# Substitutions in a minibinder against Morganella morganii DcrB-related protein

An arginine on one strand of the DcrB-related protein from Morganella morganii met the starting 87-residue minibinder in three ways: through packing, hydrogen bonds and a salt bridge. Nearby, the binder's first strand paired with a target strand, while its helix lay against both nonpolar and charged side chains. All structures and binding outcomes here were computed, not measured.

Target sequence: MTTYSLNEGTFELPVSGWQDNTMNVFRDPVTQHSLVINRGRIQPGRVDLLGEMTAQIEPLRGVATGVTVGEFSPVRLDNAPGYEALETTLTFVRDKLSYYQFQLSVLQNDKENILVFTYTSLLPFTEADHCSWNRLKHSISLTD

Starting binder: GILRVTVPITYEDDDEPDEEDENAVLFIAGMLFGPDEIPEDGTRKRKIKFEYEDVNGDKYVIDVDIKITKIDDNTELYRAYVKRKKI

Predicted complex (target, then binder):
Amino acid sequence: MTTYSLNEGTFELPVSGWQDNTMNVFRDPVTQHSLVINRGRIQPGRVDLLGEMTAQIEPLRGVATGVTVGEFSPVRLDNAPGYEALETTLTFVRDKLSYYQFQLSVLQNDKENILVFTYTSLLPFTEADHCSWNRLKHSISLTD
Amino acid sequence: GILRVTVPITYEDDDEPDEEDENAVLFIAGMLFGPDEIPEDGTRKRKIKFEYEDVNGDKYVIDVDIKITKIDDNTELYRAYVKRKKI
Repeated sequence: MTTYSLNEGTFELPVSGWQDNTMNVFRDPVTQHSLVINRGRIQPGRVDLLGEMTAQIEPLRGVATGVTVGEFSPVRLDNAPGYEALETTLTFVRDKLSYYQFQLSVLQNDKENILVFTYTSLLPFTEADHCSWNRLKHSISLTD
Repeated sequence: GILRVTVPITYEDDDEPDEEDENAVLFIAGMLFGPDEIPEDGTRKRKIKFEYEDVNGDKYVIDVDIKITKIDDNTELYRAYVKRKKI
């Protein structure tokens, strides 16, 4: 049995071994910026975090246009030392909306589970966006 | 505020669940649907069709119907119906 924590409280998952496929979605009602936290796993046969994240982004090219993917860069997480993390940027167009994204992927200590943060603006990033993204990265503290 | 989303993935009756499909659907949904507006009627539908190549080099077409239901002011439920076809 695994205790799962929500903002509103906790509950027990009835069976160990269920995959946590939850997402956390945060929206700024004023700016419409969003932050999404995904959970995933390095699939068998993929060597490392870079390979998995490269593969996971590729299908985006089939559902969006004008896709650009920045070079993945290692990130040192000030409050989660020892966790391997990569960041990139993405831009693309879907349904006549332009998406501008920061993405951070963090490999967990089991070397299999991945936590992915995607920060989205529907307008080109400003200095404030870069500051917000940096604050987020520096604040991450992971339990283990 | 904070919006919490649960993404239960439902396969069509003739397909078995596949972790790679779930992974792909969750990542794509995370990249695309974070900024989606929540309508007052509480329901949106989205359709995604994409290809991916698994670790063995096998290629698939993934056809996904997503229903997004507003549960309350801070909660949306995404239900994904996934169909996979090997190319």

Each mutant was compared with the parent sequence, the best design up to that point. All substitutions were in the binder.

## Isoleucine in place of Leu3, glycine of Glu51, leucine of Glu53 and isoleucine of Val55

Leu3 paired with target Val25, Glu51 grazed target Pro59, and Glu53 and Val55 met the target's Arg46 loop. The mutant was predicted to impair binding. No reliable bound structure emerged, leaving the cause unresolved.

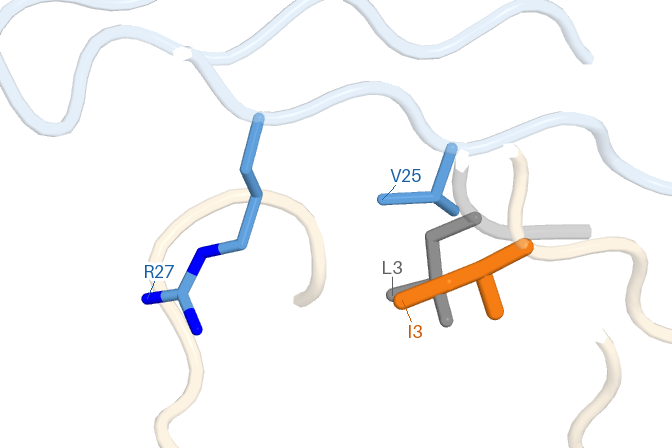
Isoleucine in place of Leu3 near target Val25 and Arg27, with old side chains gray, new ones orange and target residues blue. These views use one predicted model apiece and draw its polar contacts as dashes; some don't hold up in repeat predictions, and the text doesn't count them.

## Phenylalanine in place of Met31

Met31, in the binder's helix, packed against target Ile57 and Leu60. This substitution was predicted to improve binding and was carried forward. Phe31 kept Ile57 and a backbone hydrogen bond to target Gln101, trading Leu60 for target Gln103, while the strand pairing shifted by one residue. A rigid ring probably filled this partly nonpolar recess better.

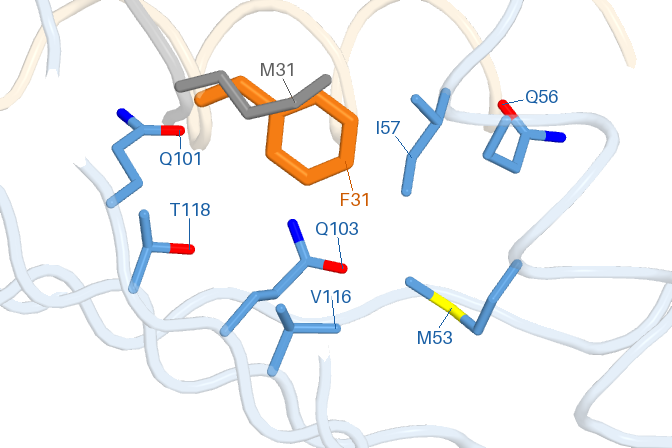
Phenylalanine in place of Met31, with target Ile57, Gln101 and Gln103.

## Glutamine in place of Asn23, leucine of Ile48, serine of Val55 and tryptophan of Tyr78

Asn23 hydrogen-bonded to target Arg41 and Glu52, Ile48 touched target Val63, and Val55 lay on the Arg46 loop. Tyr78 had no steady partner. Predicted to be advantageous, the set entered the parent sequence. Gln23 kept both bonds and reached target Gly40, Leu48 retained its contact, and Ser55 loosened its hold. Trp78 added packing on target Met23, a plausible source of the gain, and the original strand pairing returned.

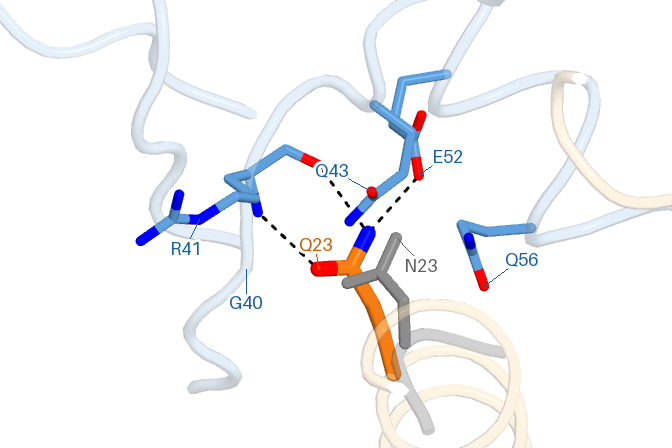
Glutamine in place of Asn23, with target Gly40, Arg41 and Glu52.

## Tryptophan in place of Val5, tyrosine of Leu32 and aspartate of Glu76

Val5 paired with target Met23, Leu32 packed against target Leu60, Phe92 and Arg94, and Glu76 formed a salt bridge with target Arg27. The mutant was predicted to be severely damaging. It gave no dependable complex; the larger rings may have crowded snug sites.

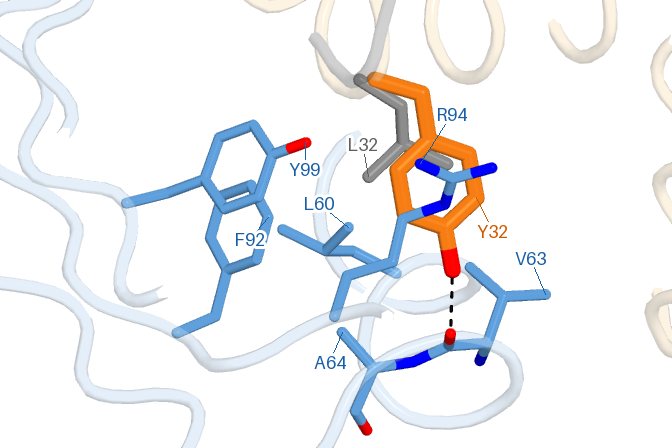
Tyrosine in place of Leu32, with target Leu60, Phe92 and Arg94.

## Aspartate in place of Thr6, glutamate of Gln23 and lysine of Phe50

Thr6 brushed target Asn21, Gln23 bonded to target Arg41 and Glu52, and Phe50 covered target Pro59 and Val63. Binding was predicted to be greatly impaired. The binder could not be placed reliably, perhaps because Glu23 would repel Glu52 and Lys50 would bring charge to a nonpolar patch.

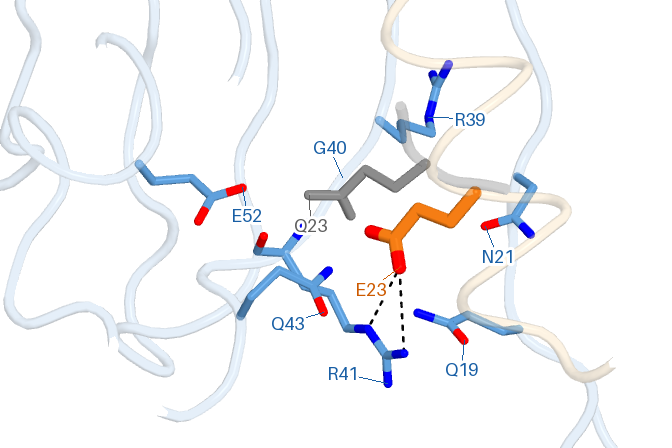
Glutamate in place of Gln23, with target Arg41 and Glu52.

## Aspartate in place of Glu16, arginine of Leu26 and methionine of Ile28

Glu16 had no lasting target contact, Leu26 met target Asn21 and Asn38, and Ile28 packed on target Pro59 and Leu60. This mutant was predicted to improve binding and became the parent sequence. Asp16 stayed free, Arg26 preserved the old contacts, and the longer Met28 also reached target Val63. That packing may have helped, as may a new salt bridge from binder Glu20 to target Arg46.

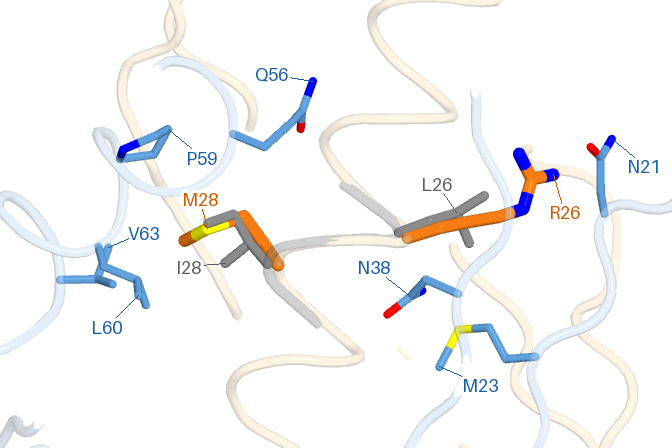
Methionine in place of Ile28 and arginine in place of Leu26, with target Asn21, Asn38, Pro59 and Val63.

## Glutamine in place of Glu19, lysine of Glu20, leucine of Phe33 and arginine of Asn74

Glu19 and Glu20 formed salt bridges with target Arg41 and Arg46, respectively, while Phe33 and Asn74 only skimmed the target. Together, the substitutions were predicted to be highly damaging. Both bridges disappeared, and a new one from Arg74 to target Glu8 apparently could not compensate.

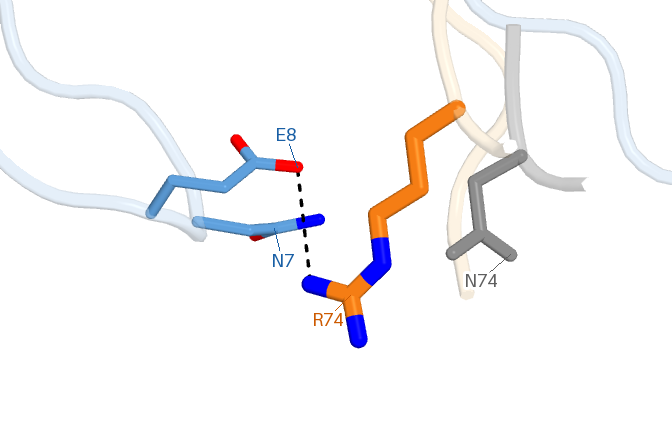
Arginine in place of Asn74, with target Asn7 and Glu8.

## Proline in place of Glu20

Besides pairing with target Arg46, Glu20 packed on target Gln43. Proline was predicted to impair binding sharply. It kept the packing but lost the salt bridge and, lacking a backbone NH, may also have disturbed the helix.

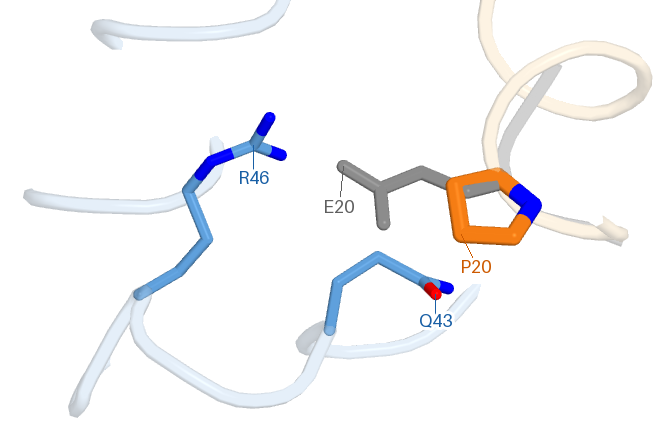
Proline in place of Glu20, with target Gln43 and Arg46.

## Lysine in place of Arg4, glutamine of Ala24 and glutamate of Asp36

Arg4 lay on target Val25 near the like-charged Arg27, to which Asp36 made a backbone hydrogen bond. Ala24 grazed target Gln56. The combination was predicted to be damaging. Lys4 and Gln24 gained hydrogen bonds to target Tyr4 and Gln56, but Glu36 lost contact and binder Leu32 lost its bond to target Tyr99. These losses may have outweighed the gains.

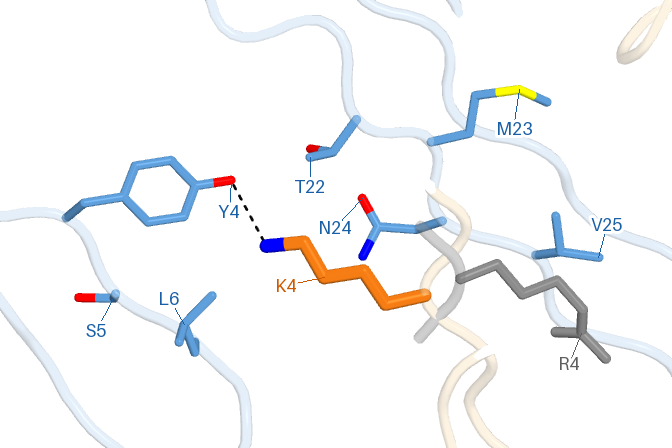
Lysine in place of Arg4, with target Tyr4, Leu6 and Thr22.

## Leucine in place of Gln23, asparagine of Phe27 and leucine of Phe31

Gln23 made three hydrogen bonds' worth of polar contact near target Glu52, Phe27 packed broadly from target Asn38 to Val116, and Phe31 rested on target Ile57 and Leu60. The mutant was predicted to impair binding heavily. Leu23 made no hydrogen bonds, Asn27 only bonded to the backbone of target Gln56, and Leu31 moved its packing to target Thr118. The smaller side chains probably underfilled the site.

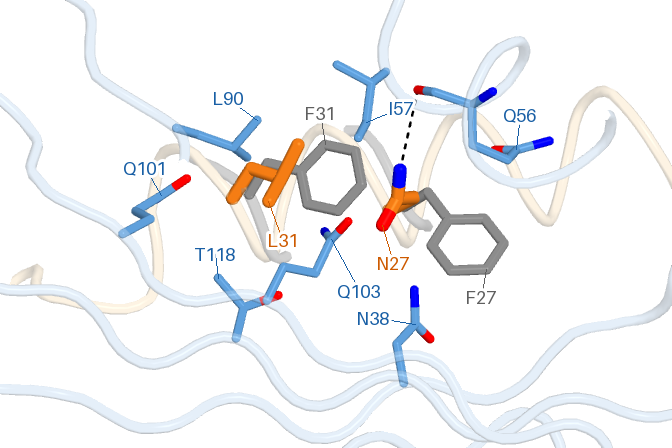
Leucine in place of Phe31 and asparagine in place of Phe27, with target Gln56, Ile57 and Thr118.

## Arginine in place of Glu19, leucine of Phe27, lysine of Met28 and arginine of Glu37

Glu19 paired with target Arg41, Phe27 and Met28 supplied central packing, and Glu37 skimmed target Arg27 and Pro29. This set was predicted to be strongly damaging. The binder shifted: Arg19 lost the salt bridge, Leu27 missed target Ile114 and Val116, Lys28 kept only target Pro59, and Arg37 met target Gln32. Charge reversal and thinner packing may both have contributed.

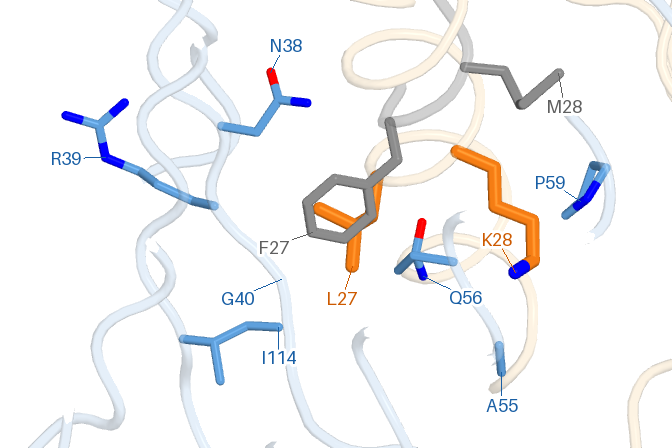
Leucine in place of Phe27 and lysine in place of Met28, with target Asn38, Gln56 and Pro59.

## Lysine in place of Tyr52

Tyr52, on the binder's third strand, hydrogen-bonded to target Arg46. Lysine was predicted to be very damaging. It made no steady contact, presumably because a positive side chain could not accept that bond and would repel the arginine.

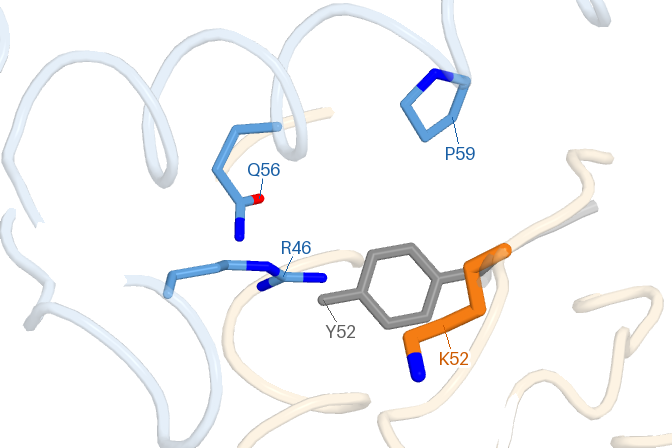
Lysine in place of Tyr52, with target Arg46, Gln56 and Pro59.

## Leucine in place of Arg26, methionine of Phe31 and arginine of Tyr52

Arg26 met target Asn21 and Asn38, Phe31 packed on target Ile57 and Leu60, and Tyr52 bonded to target Arg46. The substitutions were predicted to impair binding. Leu26 kept its contacts, so Met31's lost packing and Arg52's lost hydrogen bond seemed the likelier causes.

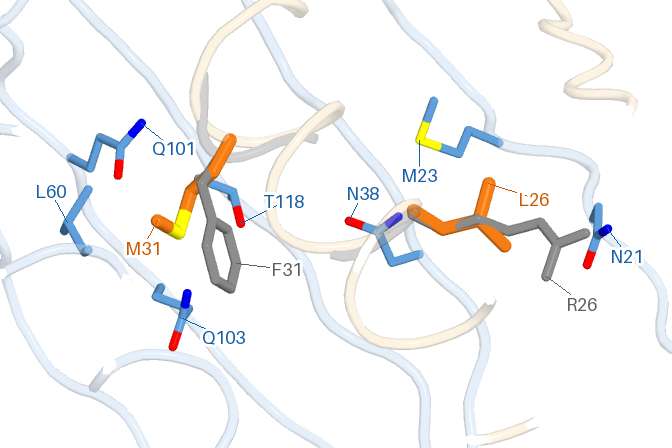
Methionine in place of Phe31 and leucine in place of Arg26, with target Asn21, Asn38, Leu60 and Gln101.

## Asparagine in place of Gln23, isoleucine of Ala24 and glutamate of Leu32

Gln23 bonded to target Arg41, Gln43 and Glu52, Ala24 brushed target Gln56, and Leu32 packed by target Leu60 and Phe92. Binding was predicted to be severely impaired. No trustworthy complex resulted, possibly because a carboxylate suited Leu32's largely nonpolar surroundings poorly.

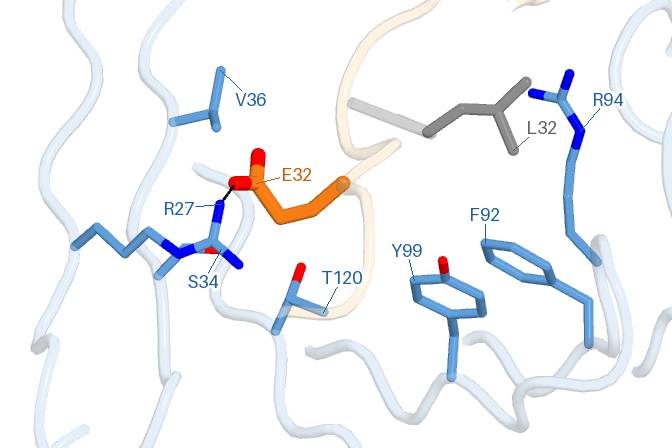
Glutamate in place of Leu32, with target Phe92, Arg94 and Tyr99.

## Isoleucine in place of Arg4, threonine of Glu20, leucine of Phe27 and alanine of Gly30

Arg4 touched target Val25, Glu20 paired with target Arg46, Phe27 packed centrally, and Gly30 lay near target Val36. The mutant was predicted to be highly damaging. Its placement was uncertain, but removing both an acid and a central ring offered a likely explanation.

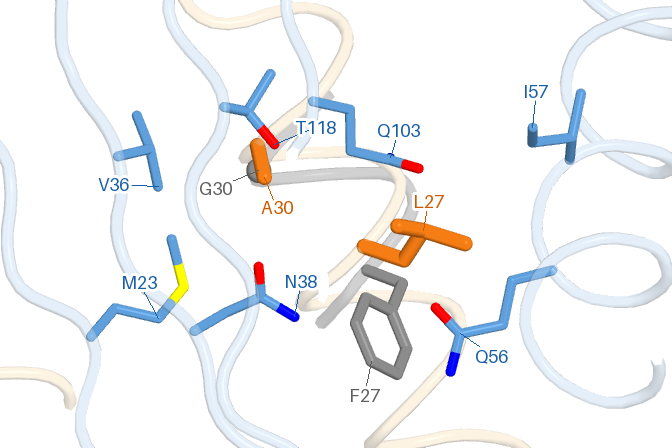
Leucine in place of Phe27 and alanine in place of Gly30, with target Val36, Asn38 and Gln56.

## Tyrosine in place of Leu3, histidine of Pro35 and valine of Glu37

Leu3 touched target Leu6, Pro35 packed on target Tyr99, Thr120 and Leu122, and Glu37 grazed target Arg27 and Pro29. These substitutions were predicted to be advantageous and were kept. Tyr3 paired with the backbone of target Val25 and packed on Arg27, His35 retained Tyr99 and Leu122, and Val37 settled on Pro29. Firmer strand pairing may have helped, although no substitution was tested alone.

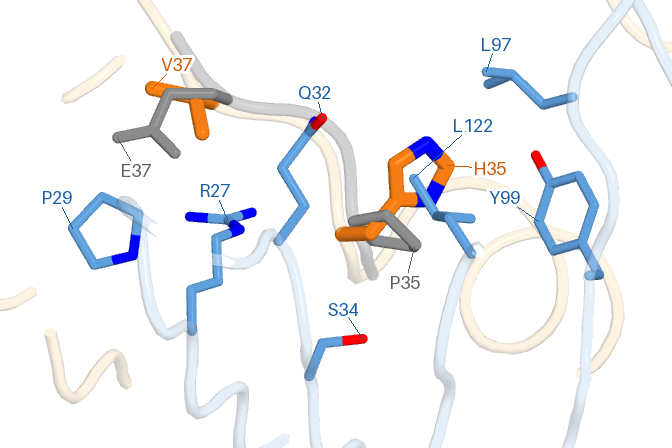
Histidine in place of Pro35 and valine in place of Glu37, with target Pro29, Tyr99 and Leu122.

## The final design and the target's preferences

That last mutant was the best overall, with a confidently modelled interface and far better predicted binding than the start.

Final binder: GIYRVTVPITYEDDDDPDEEDEQAVRFMAGFLFGHDVIPEDGTRKRKLKFEYEDSNGDKYVIDVDIKITKIDDNTELWRAYVKRKKI

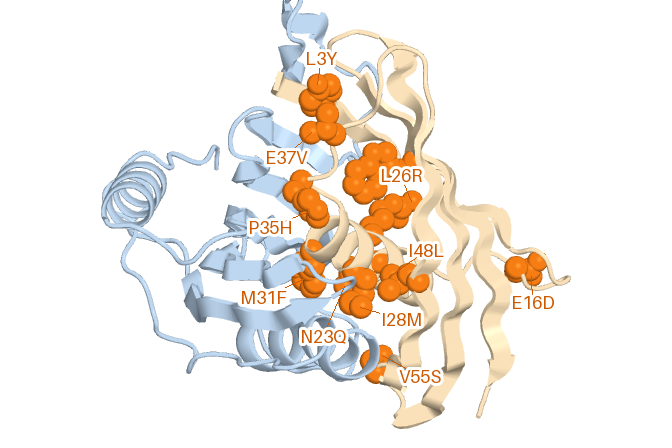
The final complex, with the target pale blue, the binder pale orange and side chains differing from the start as orange spheres.

The predictions favored a binder strand paired with target Met23, Val25 and Arg27, beside a helix carrying phenylalanines at positions 27 and 31 and nonpolar chains at 28 and 32. Polar partners flanked this core: glutamine at binder position 23 for target Glu52, glutamates at 19 and 20 for target Arg41 and Arg46, and tyrosine at 52 for Arg46.

Single substitutions supported phenylalanine at 31 and argued against proline at 20 and lysine at 52. The combined mutants suggested, less directly, avoiding smaller side chains at 27, charges on the nonpolar contacts, and positive residues facing target Arg41 and Arg46.